The starting design was an antibody Fv of 223 residues, modelled against a predicted GNAT-family N-acyltransferase from Ignavigranum ruoffiae. Binding was never measured; all structures and outcomes here were computed.

Target: MNVSVSFGDQSPIYQDARSIRQTVFVKEQGIDPDIEWDQLDGESYHFVAYLDQTPVATCRLHLDANSSRAHLQRFAVKLEARQQSVGRALLTQMEAWAKDQGIDYIYLSAQQSALPFYLKSNYRQSKEPTFIEAGILHQNLYKSLT

Starting design: VH: EVQLVESGGGLVKPGGSLKLSCTASGFTFSSFAMSWVRQTPEKRLEWVAFINASGSRKYYPDTVKGRFTISRDNAENTLYLQMSSLKSEDTAIYYCARTRLGLSLYWGLGTTLTVSS VL: DIQMTQSPSSLSASLGGRVTITCKASQDITQFVAWYQHKPGKGPRLLIHYASNLAPGIPSRFSGSGSGRDYSFSISNLEPEDVATYYCLQFNKKRSFGAGTKLELK

The predicted pose of the binder on its target:
Amino acid sequence: MNVSVSFGDQSPIYQDARSIRQTVFVKEQGIDPDIEWDQLDGESYHFVAYLDQTPVATCRLHLDANSSRAHLQRFAVKLEARQQSVGRALLTQMEAWAKDQGIDYIYLSAQQSALPFYLKSNYRQSKEPTFIEAGILHQNLYKSLT
Amino acid sequence: EVQLVESGGGLVKPGGSLKLSCTASGFTFSSFAMSWVRQTPEKRLEWVAFINASGSRKYYPDTVKGRFTISRDNAENTLYLQMSSLKSEDTAIYYCARTRLGLSLYWGLGTTLTVSS
Amino acid sequence: DIQMTQSPSSLSASLGGRVTITCKASQDITQFVAWYQHKPGKGPRLLIHYASNLAPGIPSRFSGSGSGRDYSFSISNLEPEDVATYYCLQFNKKRSFGAGTKLELK
Repeated sequence: MNVSVSFGDQSPIYQDARSIRQTVFVKEQGIDPDIEWDQLDGESYHFVAYLDQTPVATCRLHLDANSSRAHLQRFAVKLEARQQSVGRALLTQMEAWAKDQGIDYIYLSAQQSALPFYLKSNYRQSKEPTFIEAGILHQNLYKSLT
Repeated sequence: EVQLVESGGGLVKPGGSLKLSCTASGFTFSSFAMSWVRQTPEKRLEWVAFINASGSRKYYPDTVKGRFTISRDNAENTLYLQMSSLKSEDTAIYYCARTRLGLSLYWGLGTTLTVSS
Repeated sequence: DIQMTQSPSSLSASLGGRVTITCKASQDITQFVAWYQHKPGKGPRLLIHYASNLAPGIPSRFSGSGSGRDYSFSISNLEPEDVATYYCLQFNKKRSFGAGTKLELK
């Protein structure tokens, strides 16, 4: 498995990330396109995992202004590649890249169904209350990159 | 304005030790990763140390690993490079740099280390 | 580690002219490349980041391009202040500099 990263919305890597997000979030999950395409892609880092040159998983990091904190968003694995090893390998390689760039803290809002995946990867639950977004219950999670 | 001022360079014999300092001002020092980069007499630039904002993570290339230690005092806005077992190839101008996303926009003027008999 | 092969090692050019410097990465660096200017007695100066983006305050006569492993940096309308050594830097995985290009005026 190979993970590639690019910045912004003008790269072939972003095109692969966009295609995966369209398939998983918009088509499969029915997320409103106006919510999915939130205009942050031009300011974000996009990661894509490839199996034999086939793009199978993606995630997005948006770096907070004037800090070493980053927001993990848009984590998706295509149906045919849904094994915890692909998603976990992407998460691990993204975290290693983030460390090398000086990012010290990753935070996210996980859908309830994804909570075990992140907790198994040593993300911790925030004390902030759970909330509903797009009809789905979410939990805020975080991880310090020591 | 962002300012980075290196100090502590000098002449040292091979096998010796020296500690460099870099005083930062004009920004929230504790919020940024920092790096040391050196320019050799052959005009090559080499990354030699990285430290994250909290100081909990430190990285080095193999050429200096085990001999150099980067550290920071966030209360005093100061970055350090402790160098030991110095070799002639460590002769260089050493720059302190503020690092964000793998890049350094702000650099000091450098301090010179000469390792010679 | 990713190696950056920078060419040429030195250049001589006339005022008002144009020069081009290249860097080839040992693997795809997905445009995570920066270009620095360095003059004696000063810290390095960031000119270009992410292959083609001008750093703040840098005039448009500096430019960069490329993708994959192959990247280029150009200075047009050369001025006396452009006498310096120029370096590429990859920052896709860790950081590594090219060997530098010394620019002189004829």

Binder residues carry the prefix H: (heavy chain) or L: (light chain), numbered sequentially along each chain; target residues have no prefix. In CDR-H2, H:N52 and H:R57 engaged D104, while H:F50 lay against G102. In CDR-H3, H:R100 and H:L101 rested on L63. On the light chain, L:T30, L:F32 and L:Y50 covered the strand from V5 to F7, with L:F32 also reaching Y45 and W97.

## Trial 1

The first mutations were H:S31D, L:N92L and L:K94G. H:S31 had grazed S67 and S68, the L:N92 backbone had hydrogen-bonded to W97, and L:K94 had brushed D100. Predicted affinity increased greatly over the start, and all three were carried forward.

H:D31 made only light contact and L:L92 kept the bond to W97, while the L:G94 backbone now bonded to D100. Glycine's flexibility may have allowed that bond, although its contribution was not isolated.

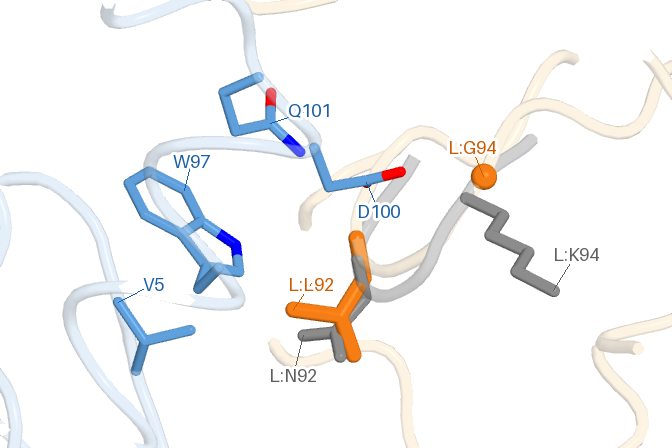
L:N92L and L:K94G near V5, W97, D100 and Q101, with old side chains gray, new ones orange and target residues blue. Here and below, any dashes link polar atoms that lie close in one sampled model; only those that persist from model to model count as bonds in the text.

## Trial 2

H:L101P replaced a CDR-H3 leucine lying against Y45 and L63. It seemed to enhance modelled affinity and was retained.

Proline kept those contacts and added Q101. The L:L92 backbone also bonded to Q101, while L:R95 lost a bond to the D100 backbone. The ring probably steadied the loop while preserving a nonpolar surface.

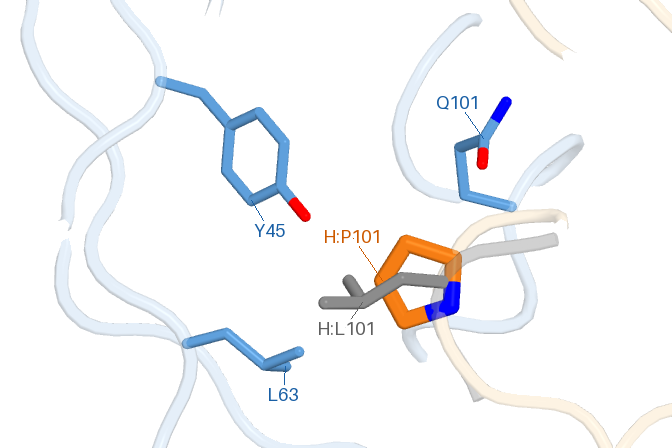
H:L101P beside Y45, L63 and Q101.

## Trial 3

H:F32H, H:A53Y and L:F91H altered, respectively, a contact with N66, a glancing approach to S68 and D104, and a residue whose backbone bonded to Q101. They rendered the binder much less sticky in the prediction and were dropped.

Both histidines kept the old contacts, H:Y53 leaned on D104, and CDR-H3 gained contacts with Q101 and I103. The contacts did not explain the loss.

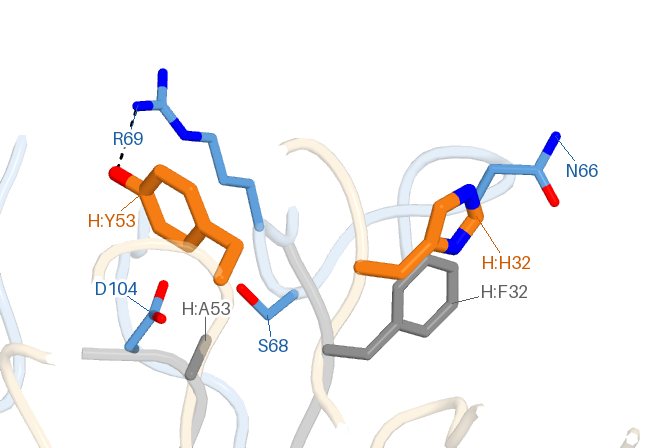
H:A53Y and H:F32H with N66, S68, R69 and D104.

## Trial 4

H:N52K, H:P101T and L:Y50V came together. H:N52 had hydrogen-bonded to D104; H:P101 had touched Y45, L63 and Q101; and L:Y50 had rested on F7 and Y45, bonding to the latter. Relative to the best design so far, predicted binding deteriorated sharply.

The variant could not be placed reliably and was discarded. Valine presumably lacked the reach and hydroxyl that suited tyrosine, but any of the three could have contributed.

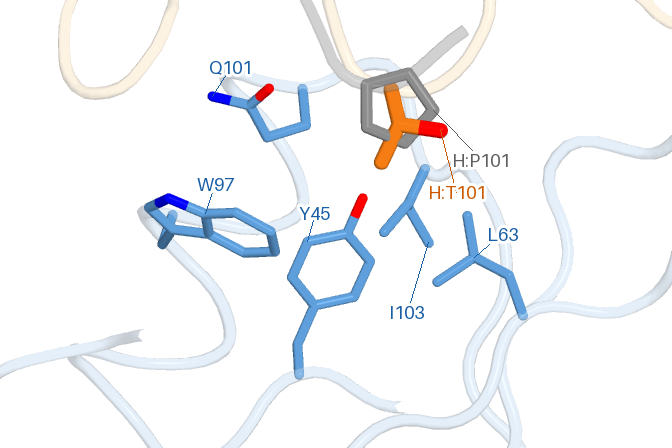
H:P101T among Y45, L63, W97, Q101 and I103.

## Trial 5

H:F50T, H:S56G and L:F32M removed a ring against G102, a serine skimming T146, and a ring among V5, S6, Y45 and W97. Given these mutations, the binder was expected to bind far worse, and none was kept.

No dependable complex emerged. Losing broad aromatic surfaces from both chains was a plausible cause.

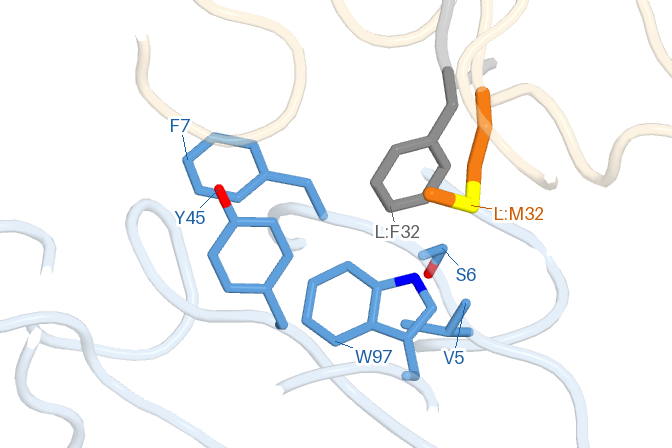
L:F32M with V5, S6, F7, Y45 and W97.

## Trial 6

H:F50W, H:S54Q and H:P101T changed the ring on G102, a serine just reaching D104, and the proline on Y45, L63 and Q101. The computed interface became weaker, and the set was dropped.

H:W50 and H:Q54 made much the same contacts as before, while H:T101 hydrogen-bonded to Y45 and the Q101 backbone. Those bonds may not have repaid the loss of proline's rigidity or the added bulk in CDR-H2.

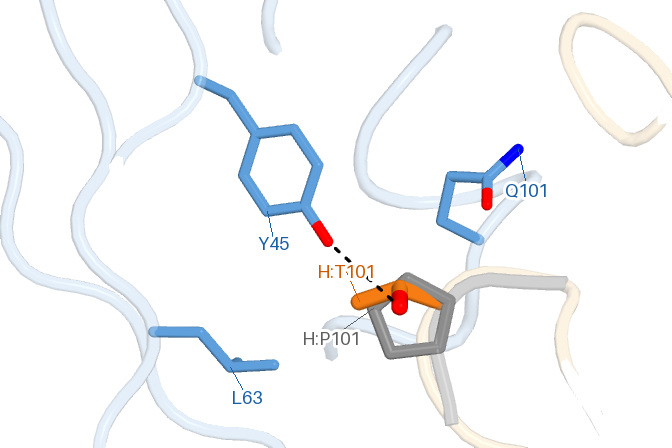
H:P101T beside Y45, L63 and Q101.

## Trial 7

H:P101H, L:F32W and L:Y50V each replaced a residue touching Y45. Predicted affinity decreased steeply, so the best design so far stood.

The variant's position was uncertain. Enlarging two side chains and shortening another may have spoiled the fit around Y45.

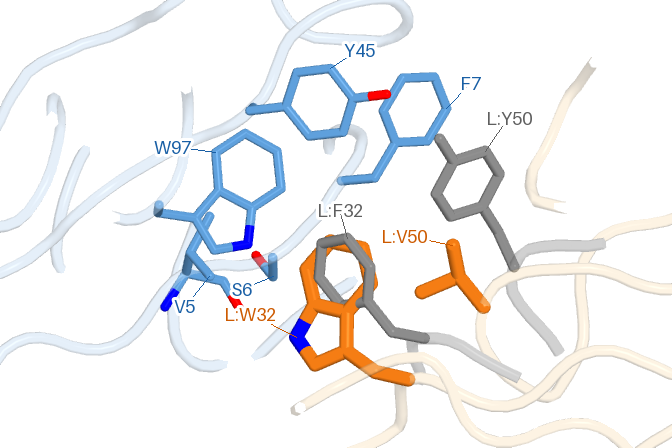
L:F32W and L:Y50V laid onto the earlier design's pose, with V5, S6, F7, Y45 and W97.

## Trial 8

Next came H:R57I, H:G102R and L:A55K. H:R57 had formed a salt bridge with D104 and bonded to the backbones of K99, I103 and L145. H:G102 had scarcely reached Q101, and L:A55 had no lasting target contact. The mutations appeared to enhance modelled affinity, and all were carried forward.

H:I57 lay against G102, D104 and T146. H:R102 formed a salt bridge with D100, bonded to its backbone and rested on Q101, while L:K55 still made no steady contact. The backbones of H:D31 and H:A33 gained bonds to S67, although L:F91 lost its bond to Q101. The new charge pair and closer CDR-H1 contact may have outweighed the bonds surrendered.

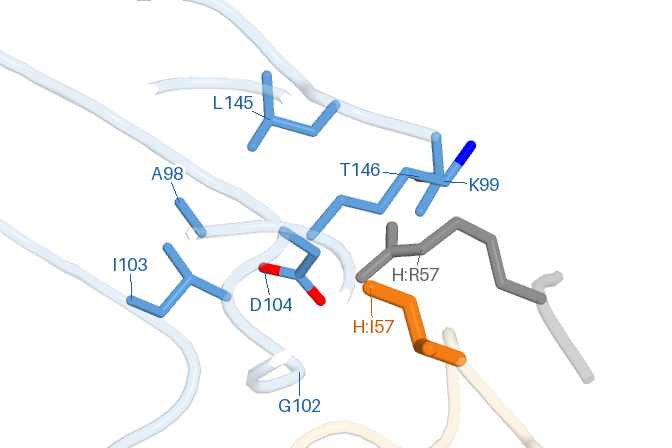
H:R57I with K99, G102, I103, D104, L145 and T146.

## Trial 9

L:F91Y added a hydroxyl to a residue that now only grazed Q101. This alone made the modelled binder far less sticky, and phenylalanine stayed.

The L:Y91 backbone bonded to Q101, but L:Y50 lost its hold on Y45 and H:R100 its bond to the A65 backbone. Accommodating a polar group here probably disturbed the neighbouring loops.

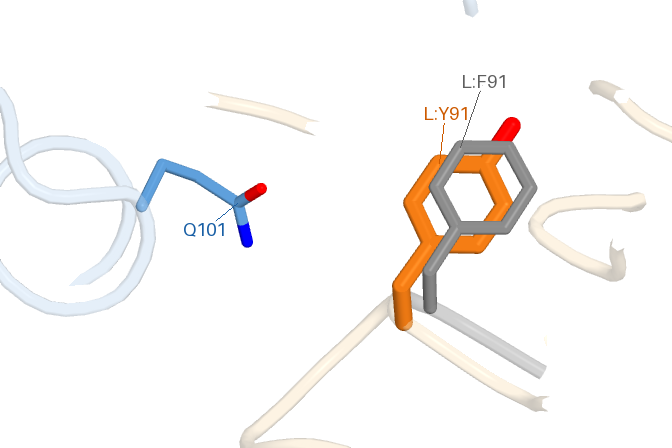
L:F91Y beside Q101.

## Trial 10

L:L92I changed a residue whose backbone bonded to W97 and Q101. Predicted binding persisted almost unchanged, and leucine was retained.

Isoleucine kept those bonds and also touched V5. Because the position worked mainly through its backbone, exchanging similar side chains probably mattered little.

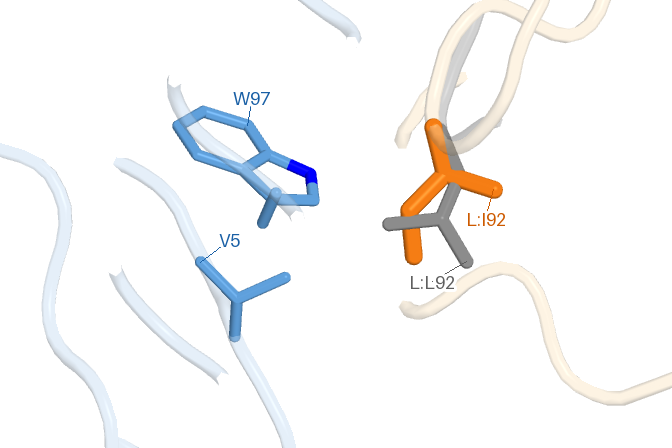
L:L92I with V5 and W97.

## Trial 11

H:R100Y, L:F32Y and L:L92V were combined. H:R100 had lain along L63 and bonded to the D64 and A65 backbones, while both light-chain residues had contacted W97. The binder was expected to bind far worse, and the set was discarded.

No reliable binding arrangement was found. Tyrosine probably could not reproduce arginine's hydrogen bonding, and a hydroxyl on L:F32 may have crowded its site.

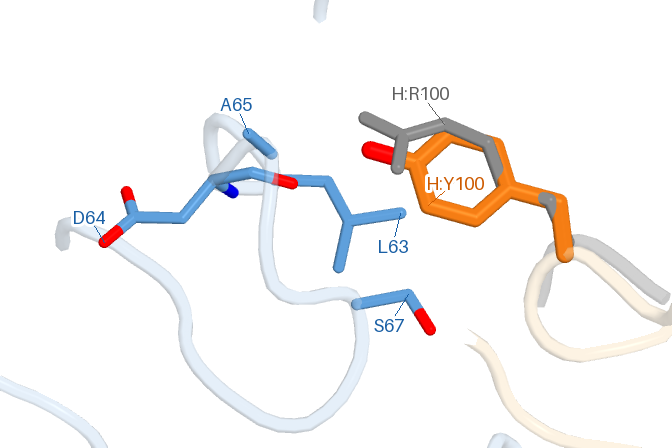
H:R100Y laid onto the earlier design's pose, with L63, D64, A65 and S67.

## Trial 12

H:D31T, L:F32V and L:Y50M replaced the aspartate against A65, N66 and S67 and both light-chain rings beside Y45. The computed interface became much weaker, and none was kept.

With no trustworthy pose, the cause could only be inferred: valine and methionine probably covered this patch less well than flat rings.

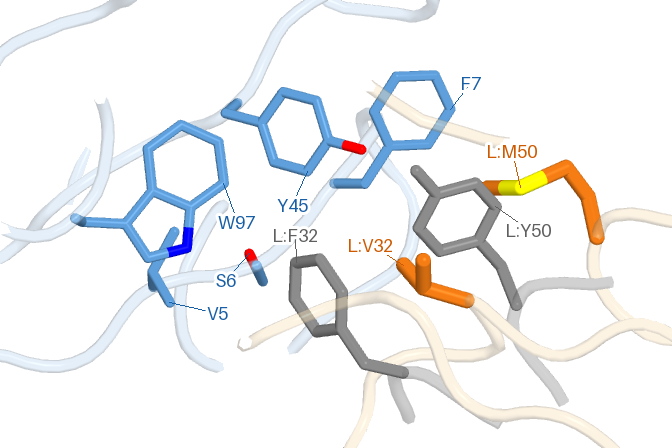
L:F32V and L:Y50M with V5, S6, F7, Y45 and W97.

## Trial 13

H:D31N, L:T30I and L:Y50R followed. H:D31 had met the loop at A65 to S67, L:T30 had bonded to the V5 backbone and touched I13, and L:Y50 had covered F7 and Y45. Predicted affinity decreased greatly, and the mutations were dropped.

The complex was too uncertain to inspect. Isoleucine lacked threonine's hydroxyl, and arginine may have fitted the aromatic patch poorly.

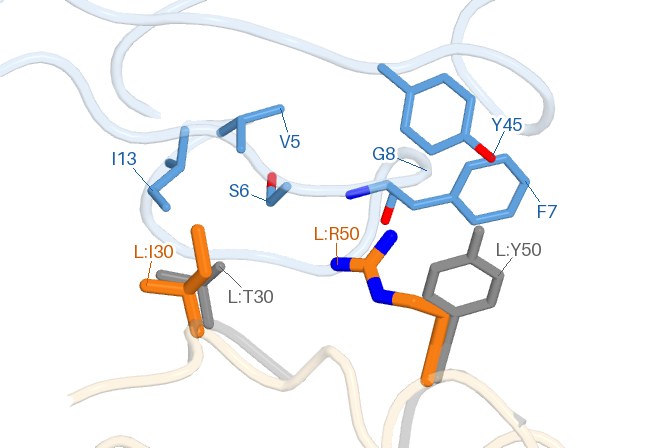
L:T30I and L:Y50R laid onto the earlier design's pose, with V5, F7, I13 and Y45.

## Trial 14

H:A33F, H:S54R and H:R100F altered residues hydrogen-bonded, respectively, to S67, to D104, and to the D64 and A65 backbones. They seemed to diminish modelled affinity and were not retained.

H:F33 touched S67, S68 and G102, and H:R54 formed a salt bridge with D104. However, H:F100 rested only on N66, and H:D31 lost its hold on A65 and S67. The bonds lost along that target loop probably outweighed the gains.

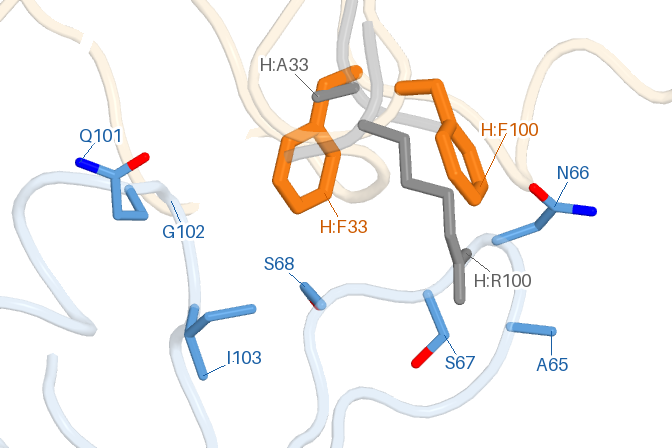
H:A33F and H:R100F with A65, N66, S67, S68 and G102.

## Trial 15

L:T30D alone replaced the threonine that bonded to the V5 backbone and touched I13. It rendered the binder far less sticky in the prediction, so threonine stayed.

No convincing pose remained. Aspartate, normally charged, could neither donate a side-chain hydrogen bond nor offer I13 a methyl group, which may explain the loss.

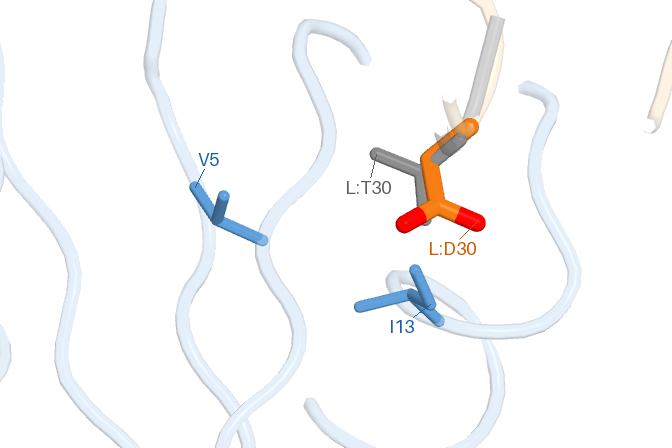
L:T30D beside V5 and I13.

## Trial 16

H:S30G, H:F50W and L:T30V changed a serine brushing N66, the ring on G102, and the threonine at V5 and I13. Against the best design so far, predicted binding deteriorated severely, and the set was dropped.

Placement was again unreliable. Valine has threonine's shape without its hydroxyl, so a missing bond to V5 would fit all three replacements tried there, although the accompanying mutations could have contributed.

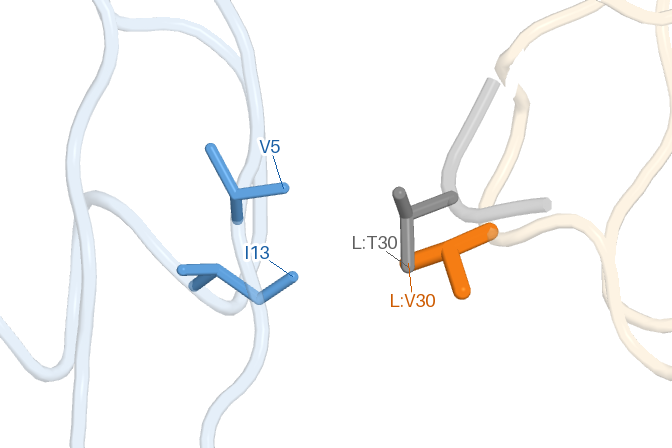
L:T30V laid onto the earlier design's pose, with V5 and I13.

## The final design

The overall best came from trial 8 and carried H:S31D, H:R57I, H:L101P, H:G102R, L:A55K, L:N92L and L:K94G. Its interface was modelled with confidence, and its predicted binding was far better than that of the start.

Final design: VH: EVQLVESGGGLVKPGGSLKLSCTASGFTFSDFAMSWVRQTPEKRLEWVAFINASGSIKYYPDTVKGRFTISRDNAENTLYLQMSSLKSEDTAIYYCARTRPRLSLYWGLGTTLTVSS VL: DIQMTQSPSSLSASLGGRVTITCKASQDITQFVAWYQHKPGKGPRLLIHYASNLKPGIPSRFSGSGSGRDYSFSISNLEPEDVATYYCLQFLKGRSFGAGTKLELK

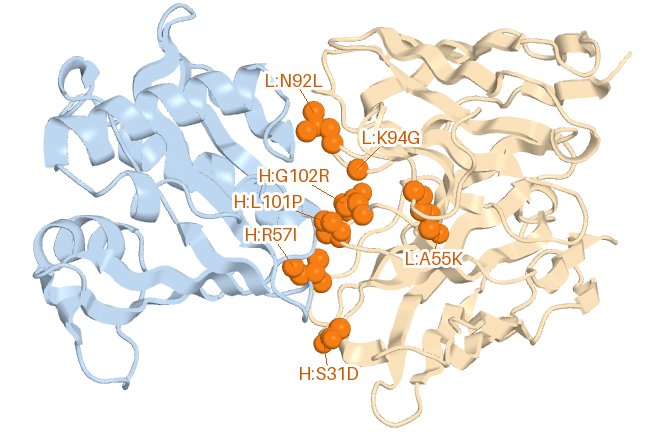
The whole final complex, with the target pale blue, the binder pale orange and side chains that differ from the start as orange spheres.

Around V5, F7, Y45 and W97, the predictions favored aromatic rings at L:F32 and L:Y50 and a small hydrogen-bond donor at L:T30. They preferred a compact proline at H:101 against Y45 and L63. Along D64 to S67, they favored hydrogen bonds from H:R100 and the CDR-H1 backbone.

Near D100 to D104, the favored design paired H:R102 and a flexible L:G94 with D100, laid nonpolar H:F50 and H:I57 over G102, and offered D104 the small polar side chains of H:N52, H:S54 and H:S56. Leucine and isoleucine served about equally at L:92.

Most of these preferences came from grouped mutations and remain inferences. The clearest things to avoid were aspartate at L:30 and tyrosine at L:91. More broadly, the predictions disfavored gaining new contacts at the expense of the fit around Y45 or the bonds to the D64 to S67 loop.